# Refining a minibinder against a YdaS family protein

The target was a YdaS family helix-turn-helix protein from Dyella, possibly just one domain of it. The site considered here lay toward its C-terminal end, on helices and adjoining loops.

Target sequence: MSAHTAEQDFPERIQLLIERAGGVGALARCCGVTARTVNNWSRGRGDISRHRCVVLARAMGISALWLVSGEGGMTDDDVPAPDAPAHKTGVDSERLAAALQMLQSYIVLAGGALSVAQRAEAIVELYTMLAEPPDATRVIAFHKKLAGCLRGNGQAPPA

Starting binder: MSKKEKEYLKANDEKQDAFSDLSKKVKKNGEGEISDEELEKEYERYFNALKAYMKAKKELEEEQ

Folding the sequences together gives this model.
């Protein structure tokens, strides 16, 4: 599958963020990556992960949607309110709501906290599991993996 | 109230009830009080309720 026009514009959006941050080094420190990584993004080289997109968007106070796709405004204030049913090419809001509800329930039950990175990974995994025919065994395995992370006793779980 | 609206409200109530029961069973399973097999039943109940809710919502939207 070929990249869309929005992906061709991604390096330009990174260049804009470099300017706003005050340089490649400043953006890199803001996002927790190396200056080489930021330069690669700005030149259209290397892939940015979904996790890193979220980190960057939060660090810069910008819309993750704008960063990834160029759609909407750079900040949430620039995004027009939707007034029609969403088409199904993006995020399924009901499935996302279910993933968030499940994650919050697990955190409350475990009595602990997840880092921002851990929460982002958990949401992605739960959202993905709910998109496919769900398998209770998979979700229970995920729950037990998450409980191990919250206790700090578990090893890094297998992928 | 239309038939589709009644079905939507019922499906939503059942989804919420199933999630509440699931949350309680997840806690009990983590404490060793119930088996993984019993927890699987609660997950399956929740997944079926969620699917029914999404179907009822889609059918209600088609009436609009």
């Amino acid at each position: 599958m070929s990249a869309h026009t929005a992906e061709q514009d991604f390096p330009e959006r990174i260049q804009l963020l470099i300017e706003r941050a005050g340089g490649v080094g400043a953006l890199a420190r803001c996002c927790g990556v190396t200056a080489r990584t930021v330069n690669n993004w700005s030149r259209g080289r290397g892939d940015i992960s979904r996790h890193r997109c979220v980190v960057l968007a939060r660090a810069m106070g910008i819309s993750a949607l704008w960063l990834v796709s160029g759609e909407g405004g750079m900040t949430d204030d620039d995004v027009p309110a939707p007034d029609a049913p969403a088409h199904k090419t993006g995020v399924d809001s009901e499935r996302l709501a279910a993933a968030l509800q499940m994650l919050q329930s697990y955190i409350v039950l475990a009595g602990g906290a997840l880092s921002v990175a851990q929460r982002a990974e958990a949401i992605v995994e739960l959202y993905t599991m709910l998109a496919e025919p769900p398998d209770a065994t998979r979700v229970i395995a995920f729950h037990k993996k998450l409980a191990g992370c919250l206790r700090g006793n578990g090893q890094a779980p297998p992928a | 109230m239309s038939k589709k609206e009644k079905e939507y409200l019922k499906a939503n109530d059942e989804k919420q009830d199933a999630f509440s029961d699931l949350s309680k069973k997840v806690k009990k399973n983590g404490e060793g009080e119930i088996s993984d097999e019993e927890l699987e039943k609660e997950y399956e109940r929740y997944f079926n309720a969620l699917k029914a809710y999404m179907k009822a919502k889609k059918e209600l939207e088609e009436e609009q």

Nothing here was made or assayed: structures and outcomes alike were computed.

The two-helix, 64-residue binder began without a reliably modelled pose. Each candidate was compared with the parent sequence, the best design up to that point. Below, residues numbered up to 64 are the binder's, and higher numbers are the target's.

## Candidate 1

F19Y, S23A, Y43F and K57E were predicted to be deleterious. Neither design had a trustworthy pose, so contacts could not explain why.

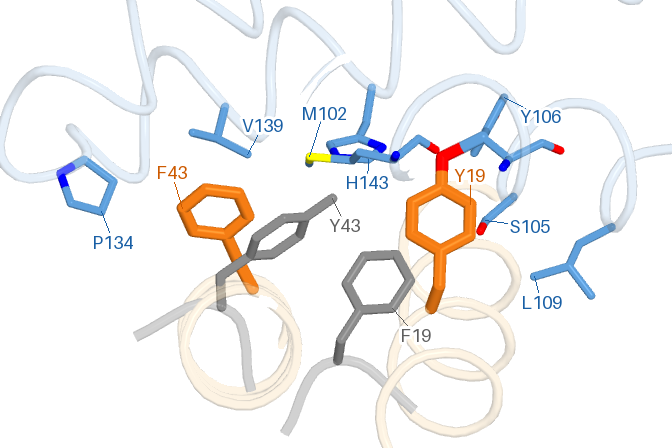
Y43F and F19Y with target M102, S105, Y106 and V139, showing old side chains in gray, new ones in orange and target residues in blue. Only one of the repeated predictions is pictured each time, with dashes for its possible hydrogen bonds; the description keeps to bonds found in a majority of the models.

## Candidate 2

F19I, S23E, N29T and F47I came out behind in the prediction. The pose remained uncertain, and the starting binder stayed the parent.

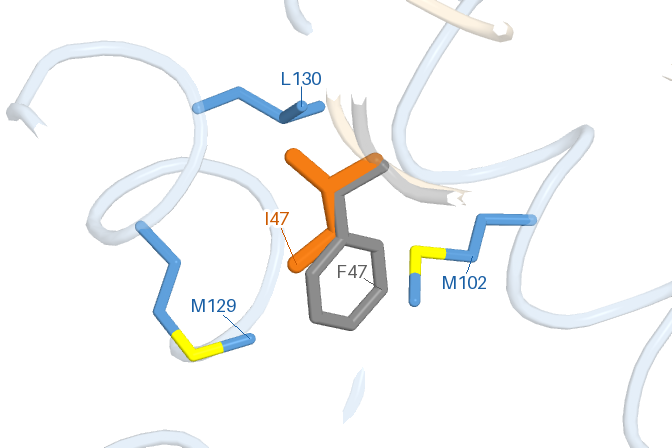
F47I with target M102, M129 and L130, the old binder overlaid on the new pose.

## Candidate 3

N29F and F47H were predicted to strengthen binding greatly, and both were carried forward. A defined interface appeared. F29, on the first helix, lay against H143 and K144. H47, on the second, touched L130 and P134 and hydrogen-bonded to the backbone of M129, L130 and E132. Unlike phenylalanine, histidine can donate a hydrogen bond to exposed carbonyls, though either substitution may have driven the gain.

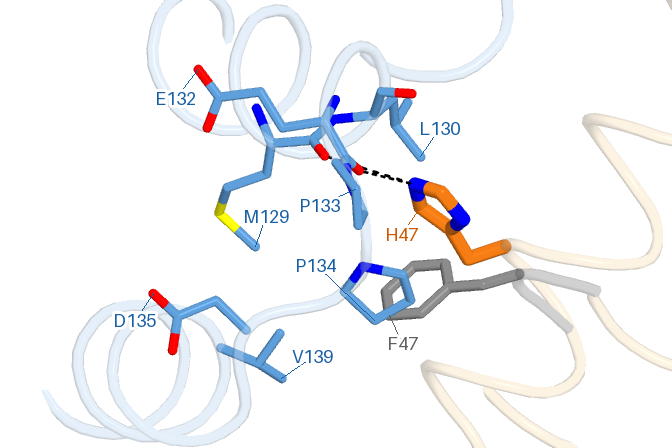
F47H with target M129, L130, E132 and P134.

## Candidate 4

With E40Y, L50F and K51H, the modelled interaction got stronger, and all three entered the parent sequence. E40 had touched only A136, whereas Y40 spread across P134, D135, A136 and V139 and hydrogen-bonded to the P134 backbone. Position 50 traded L130 for E94 and R95 while keeping A98. H51 preserved the lysine's bond to the L130 backbone and probably relieved its repulsion from R95.

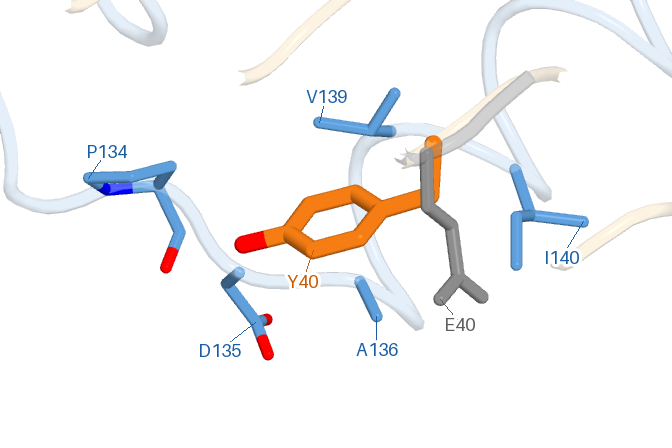
E40Y with target P134, D135, A136 and V139.

## Candidate 5

F29L, D36S and K57A were predicted to be very harmful. L29 kept H143 but lost K144, and the salt bridges from D36 to K144 and from K57 to E94 disappeared. Removing charge pairs at both ends of the interface plausibly contributed.

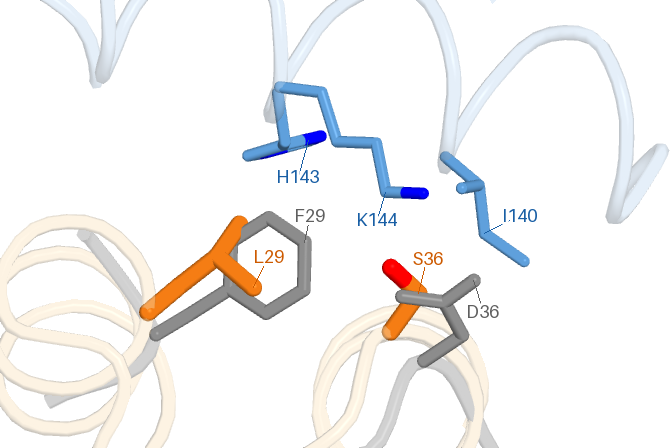
F29L and D36S with target I140, H143 and K144.

## Candidate 6

G30W and E31D were predicted to be neutral, and the parent stood. Glycine had offered only a backbone hydrogen bond to R151. Tryptophan gave that up, nestled among Y106, L109, A110, L146 and A147, and bonded to the H143 backbone. Position 31 had no steady contact either way. The contacts did not explain why the added packing brought no gain.

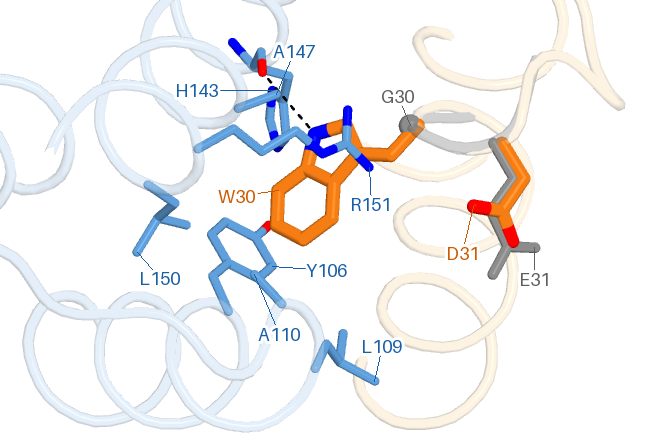
G30W and E31D with target Y106, L109, H143 and R151, the old binder overlaid on the new pose.

## Candidate 7

S23D, K27E, D36P and Y40Q came out far behind in the prediction. D23 retained the hydrogen bond to S105, but E27 only grazed L109, where lysine had rested. P36 could not form the K144 salt bridge, although E37 took it over. Q40 lost tyrosine's hold on P134 and D135, a likely part of the cost.

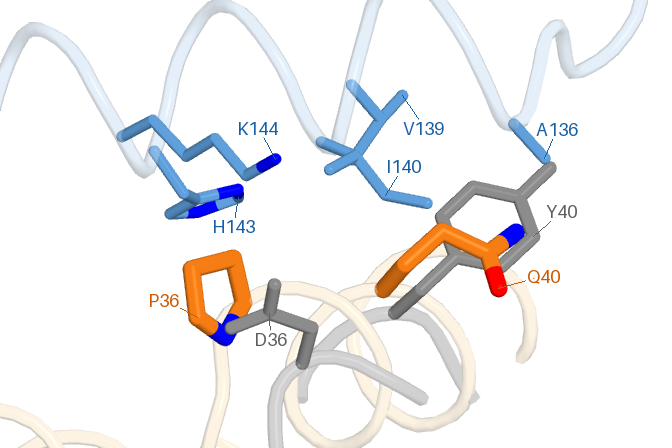
Y40Q and D36P with target A136, V139, I140 and K144, the old binder overlaid on the new pose.

## Candidate 8

F29L, Y40Q, Y43I and Y46Q were predicted to weaken binding sharply. L29 still met H143 and K144, but Q40 kept only A136, I43 lost M102 and M129, and Q46 lost L130. The smaller side chains seemed to cover this largely nonpolar surface less well than the rings had.

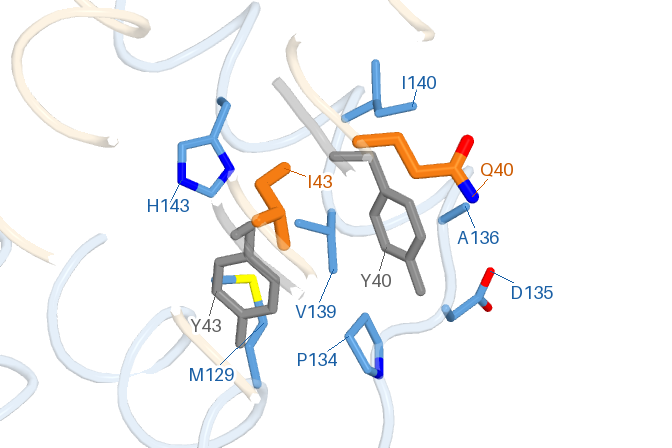
Y43I and Y40Q with target M129, P134, A136 and V139.

## Candidate 9

The modelled interaction got weaker with G30D, F50D and K57Y. D30 touched A147 but lacked glycine's bond to R151, and Y57 could not form the E94 salt bridge. Replacing F50's ring, which had covered E94, R95 and A98, left a short carboxylate that merely brushed A98 and L130, probably a poor match for those nonpolar residues.

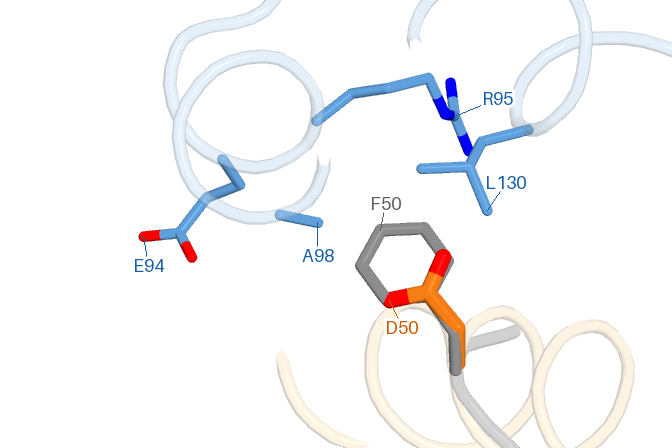
F50D with target E94, R95, A98 and L130.

## Candidate 10

S23L and E44M were predicted to be harmless, but no improvement on the parent. L23 exchanged a hydrogen bond to S105 for packing against S105 and Y106. M44 settled on P133 and P134, which glutamate had hardly reached. Losses elsewhere, including H47's bond to the E132 backbone, may have offset these gains.

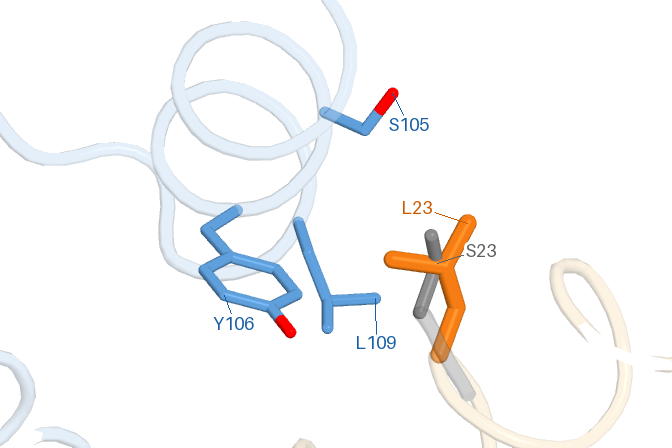
S23L with target S105, Y106 and L109.

## Candidate 11

L39M, Y43E and K57R were predicted to be deleterious. M39 added I140 to leucine's contact with H143, and R57 preserved the E94 salt bridge. E43 gained a hydrogen bond to H143 but abandoned M102 and M129. Placing a charge in that greasy patch was a likely liability.

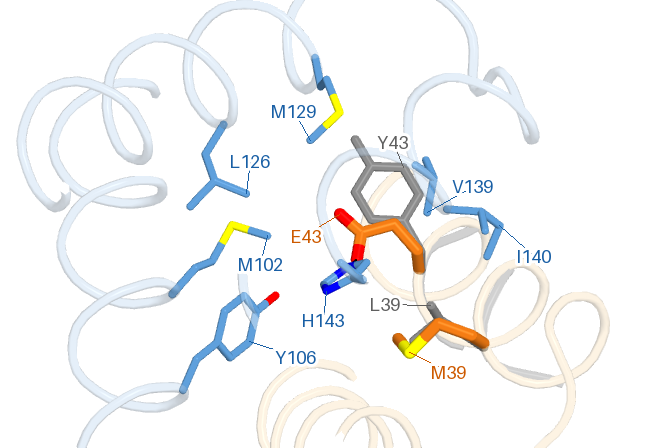
Y43E and L39M with target M102, M129, V139 and H143, the old binder overlaid on the new pose.

## Candidate 12

Y40W, Y43M and F50L were predicted to be strongly harmful. W40 covered the same residues as tyrosine but lacked its bond to the P134 backbone. M43 lost M129, and L50 swapped E94 and R95 for L130. Hydrophobicity alone was apparently insufficient, with shape and hydrogen bonding also likely to matter.

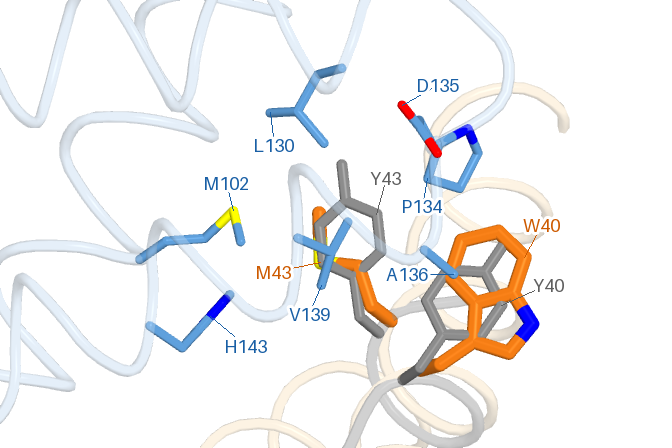
Y40W and Y43M with target M102, P134, A136 and V139.

## Candidate 13

S23L, K24R, G30W and H47W were predicted to be beneficial, and all four joined the parent sequence. L23 again leaned on S105 and Y106, while R24 lost lysine's faint touch on L109. W30 occupied the same hollow as in candidate 6, now reaching L150 and retaining the backbone bond to R151. W47 kept histidine's contacts, extended over E132 and P133, and hydrogen-bonded to the backbone of both L130 and E132.

Since S23L and G30W had each appeared in neutral candidates, the larger ring at 47 was a plausible contributor, but no variant isolated it.

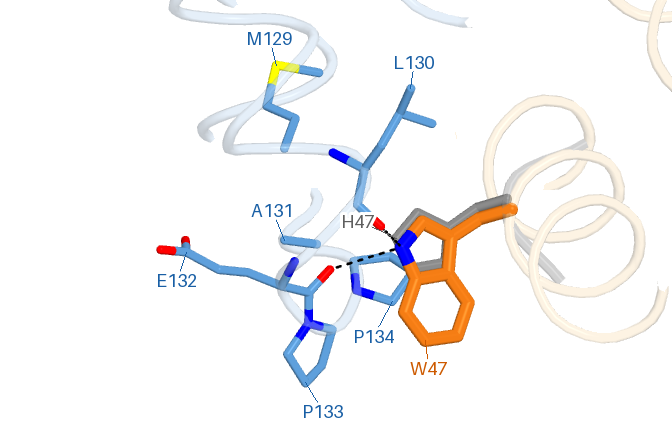
H47W with target L130, E132, P133 and P134.

## Candidate 14

With Y46V and W47I, the modelled interaction got much weaker. V46 no longer reached M102 or L130. I47 still touched L130 and P134, but lost E132, P133 and the backbone hydrogen bonds, which an aliphatic side chain cannot supply.

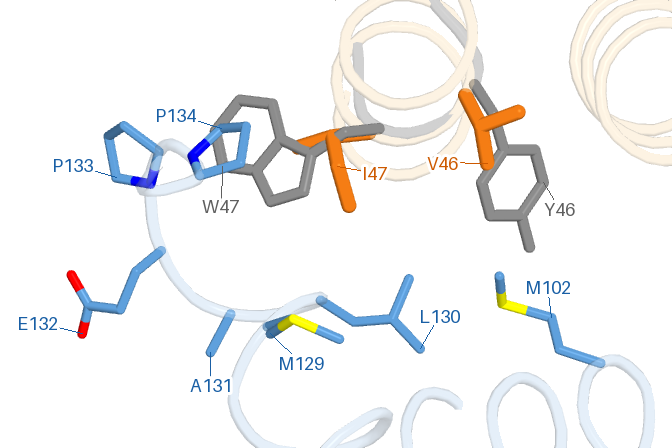
W47I and Y46V with target M102, L130, E132 and P134.

## Candidate 15

F29R, D36Y and H51W came out level in the prediction and were not kept. R29 left H143 and K144, while Y36 gave up the salt bridge and lay against both, perhaps standing in for the lost phenylalanine. W51 kept the L130 backbone bond and added packing against R95 and L130, but W30 lost its hydrogen bonds.

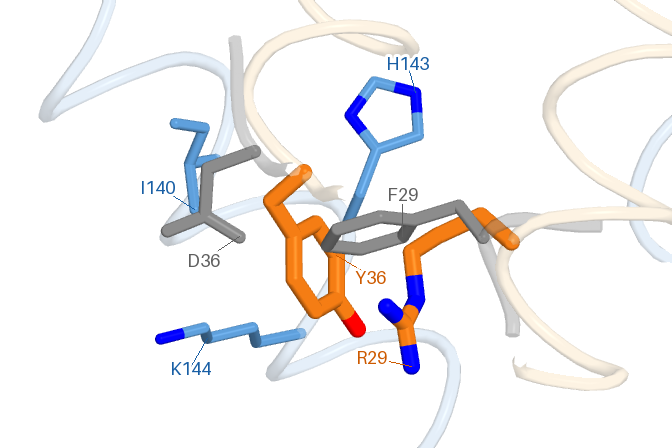
D36Y and F29R with target I140, H143 and K144.

## Candidate 16

E31D, Y46K and Y53W were predicted to be neutral, leaving the parent unchanged. D31 lost a glancing contact with R151, and W53 pressed more fully on E94 than tyrosine had. K46 lost L130 but kept M102, suggesting that lysine's long aliphatic stem could partly replace a ring.

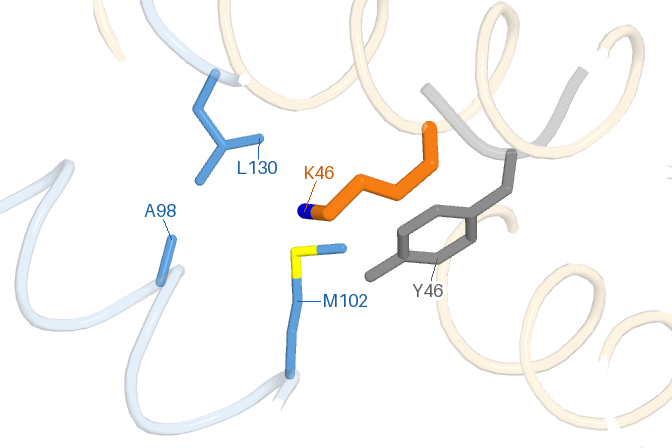
Y46K with target A98, M102 and L130.

## The resulting design

Candidate 13 was the best overall, with a confidently modelled interface and a large predicted advantage over the start. It carried S23L, K24R, N29F, G30W, E40Y, F47W, L50F and K51H.

Final binder: MSKKEKEYLKANDEKQDAFSDLLRKVKKFWEGEISDEELYKEYERYWNAFHAYMKAKKELEEEQ

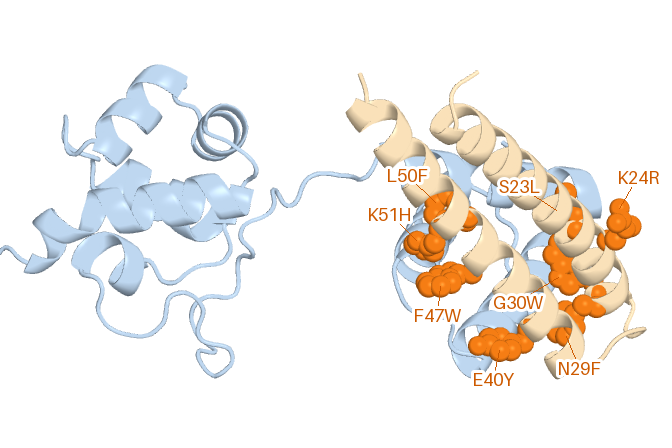
The final complex, with the target in pale blue, the binder in pale orange and side chains differing from the start as orange spheres.

## What this target wants

Because substitutions came in groups, preferences at single positions remained inferences. On the second helix, the predictions favored an aromatic core: tyrosine at 40 and a hydrogen-bond-donating ring at 47, preferably tryptophan, both engaging the backbone around L130 to P134. They also favored tyrosine at 43 against M129 and V139, phenylalanine at 50 over R95 and A98, and a long side chain at 46 reaching M102.

On the first helix, F19, L23, V26 and W30 supplied packing from M102 through L109 to L150. An aromatic at 29, or perhaps 36, suited H143 and K144. At the edges, the best design paired D36 with K144 and K57 with E94, and placed histidine rather than lysine near R95.

The predictions argued against acids at 43 or 50, replacing the core rings with small or aliphatic side chains, and removing both salt bridges together. Extra contacts alone did not ensure a predicted gain: the favored design combined broad packing with hydrogen bonds to the target's exposed backbone.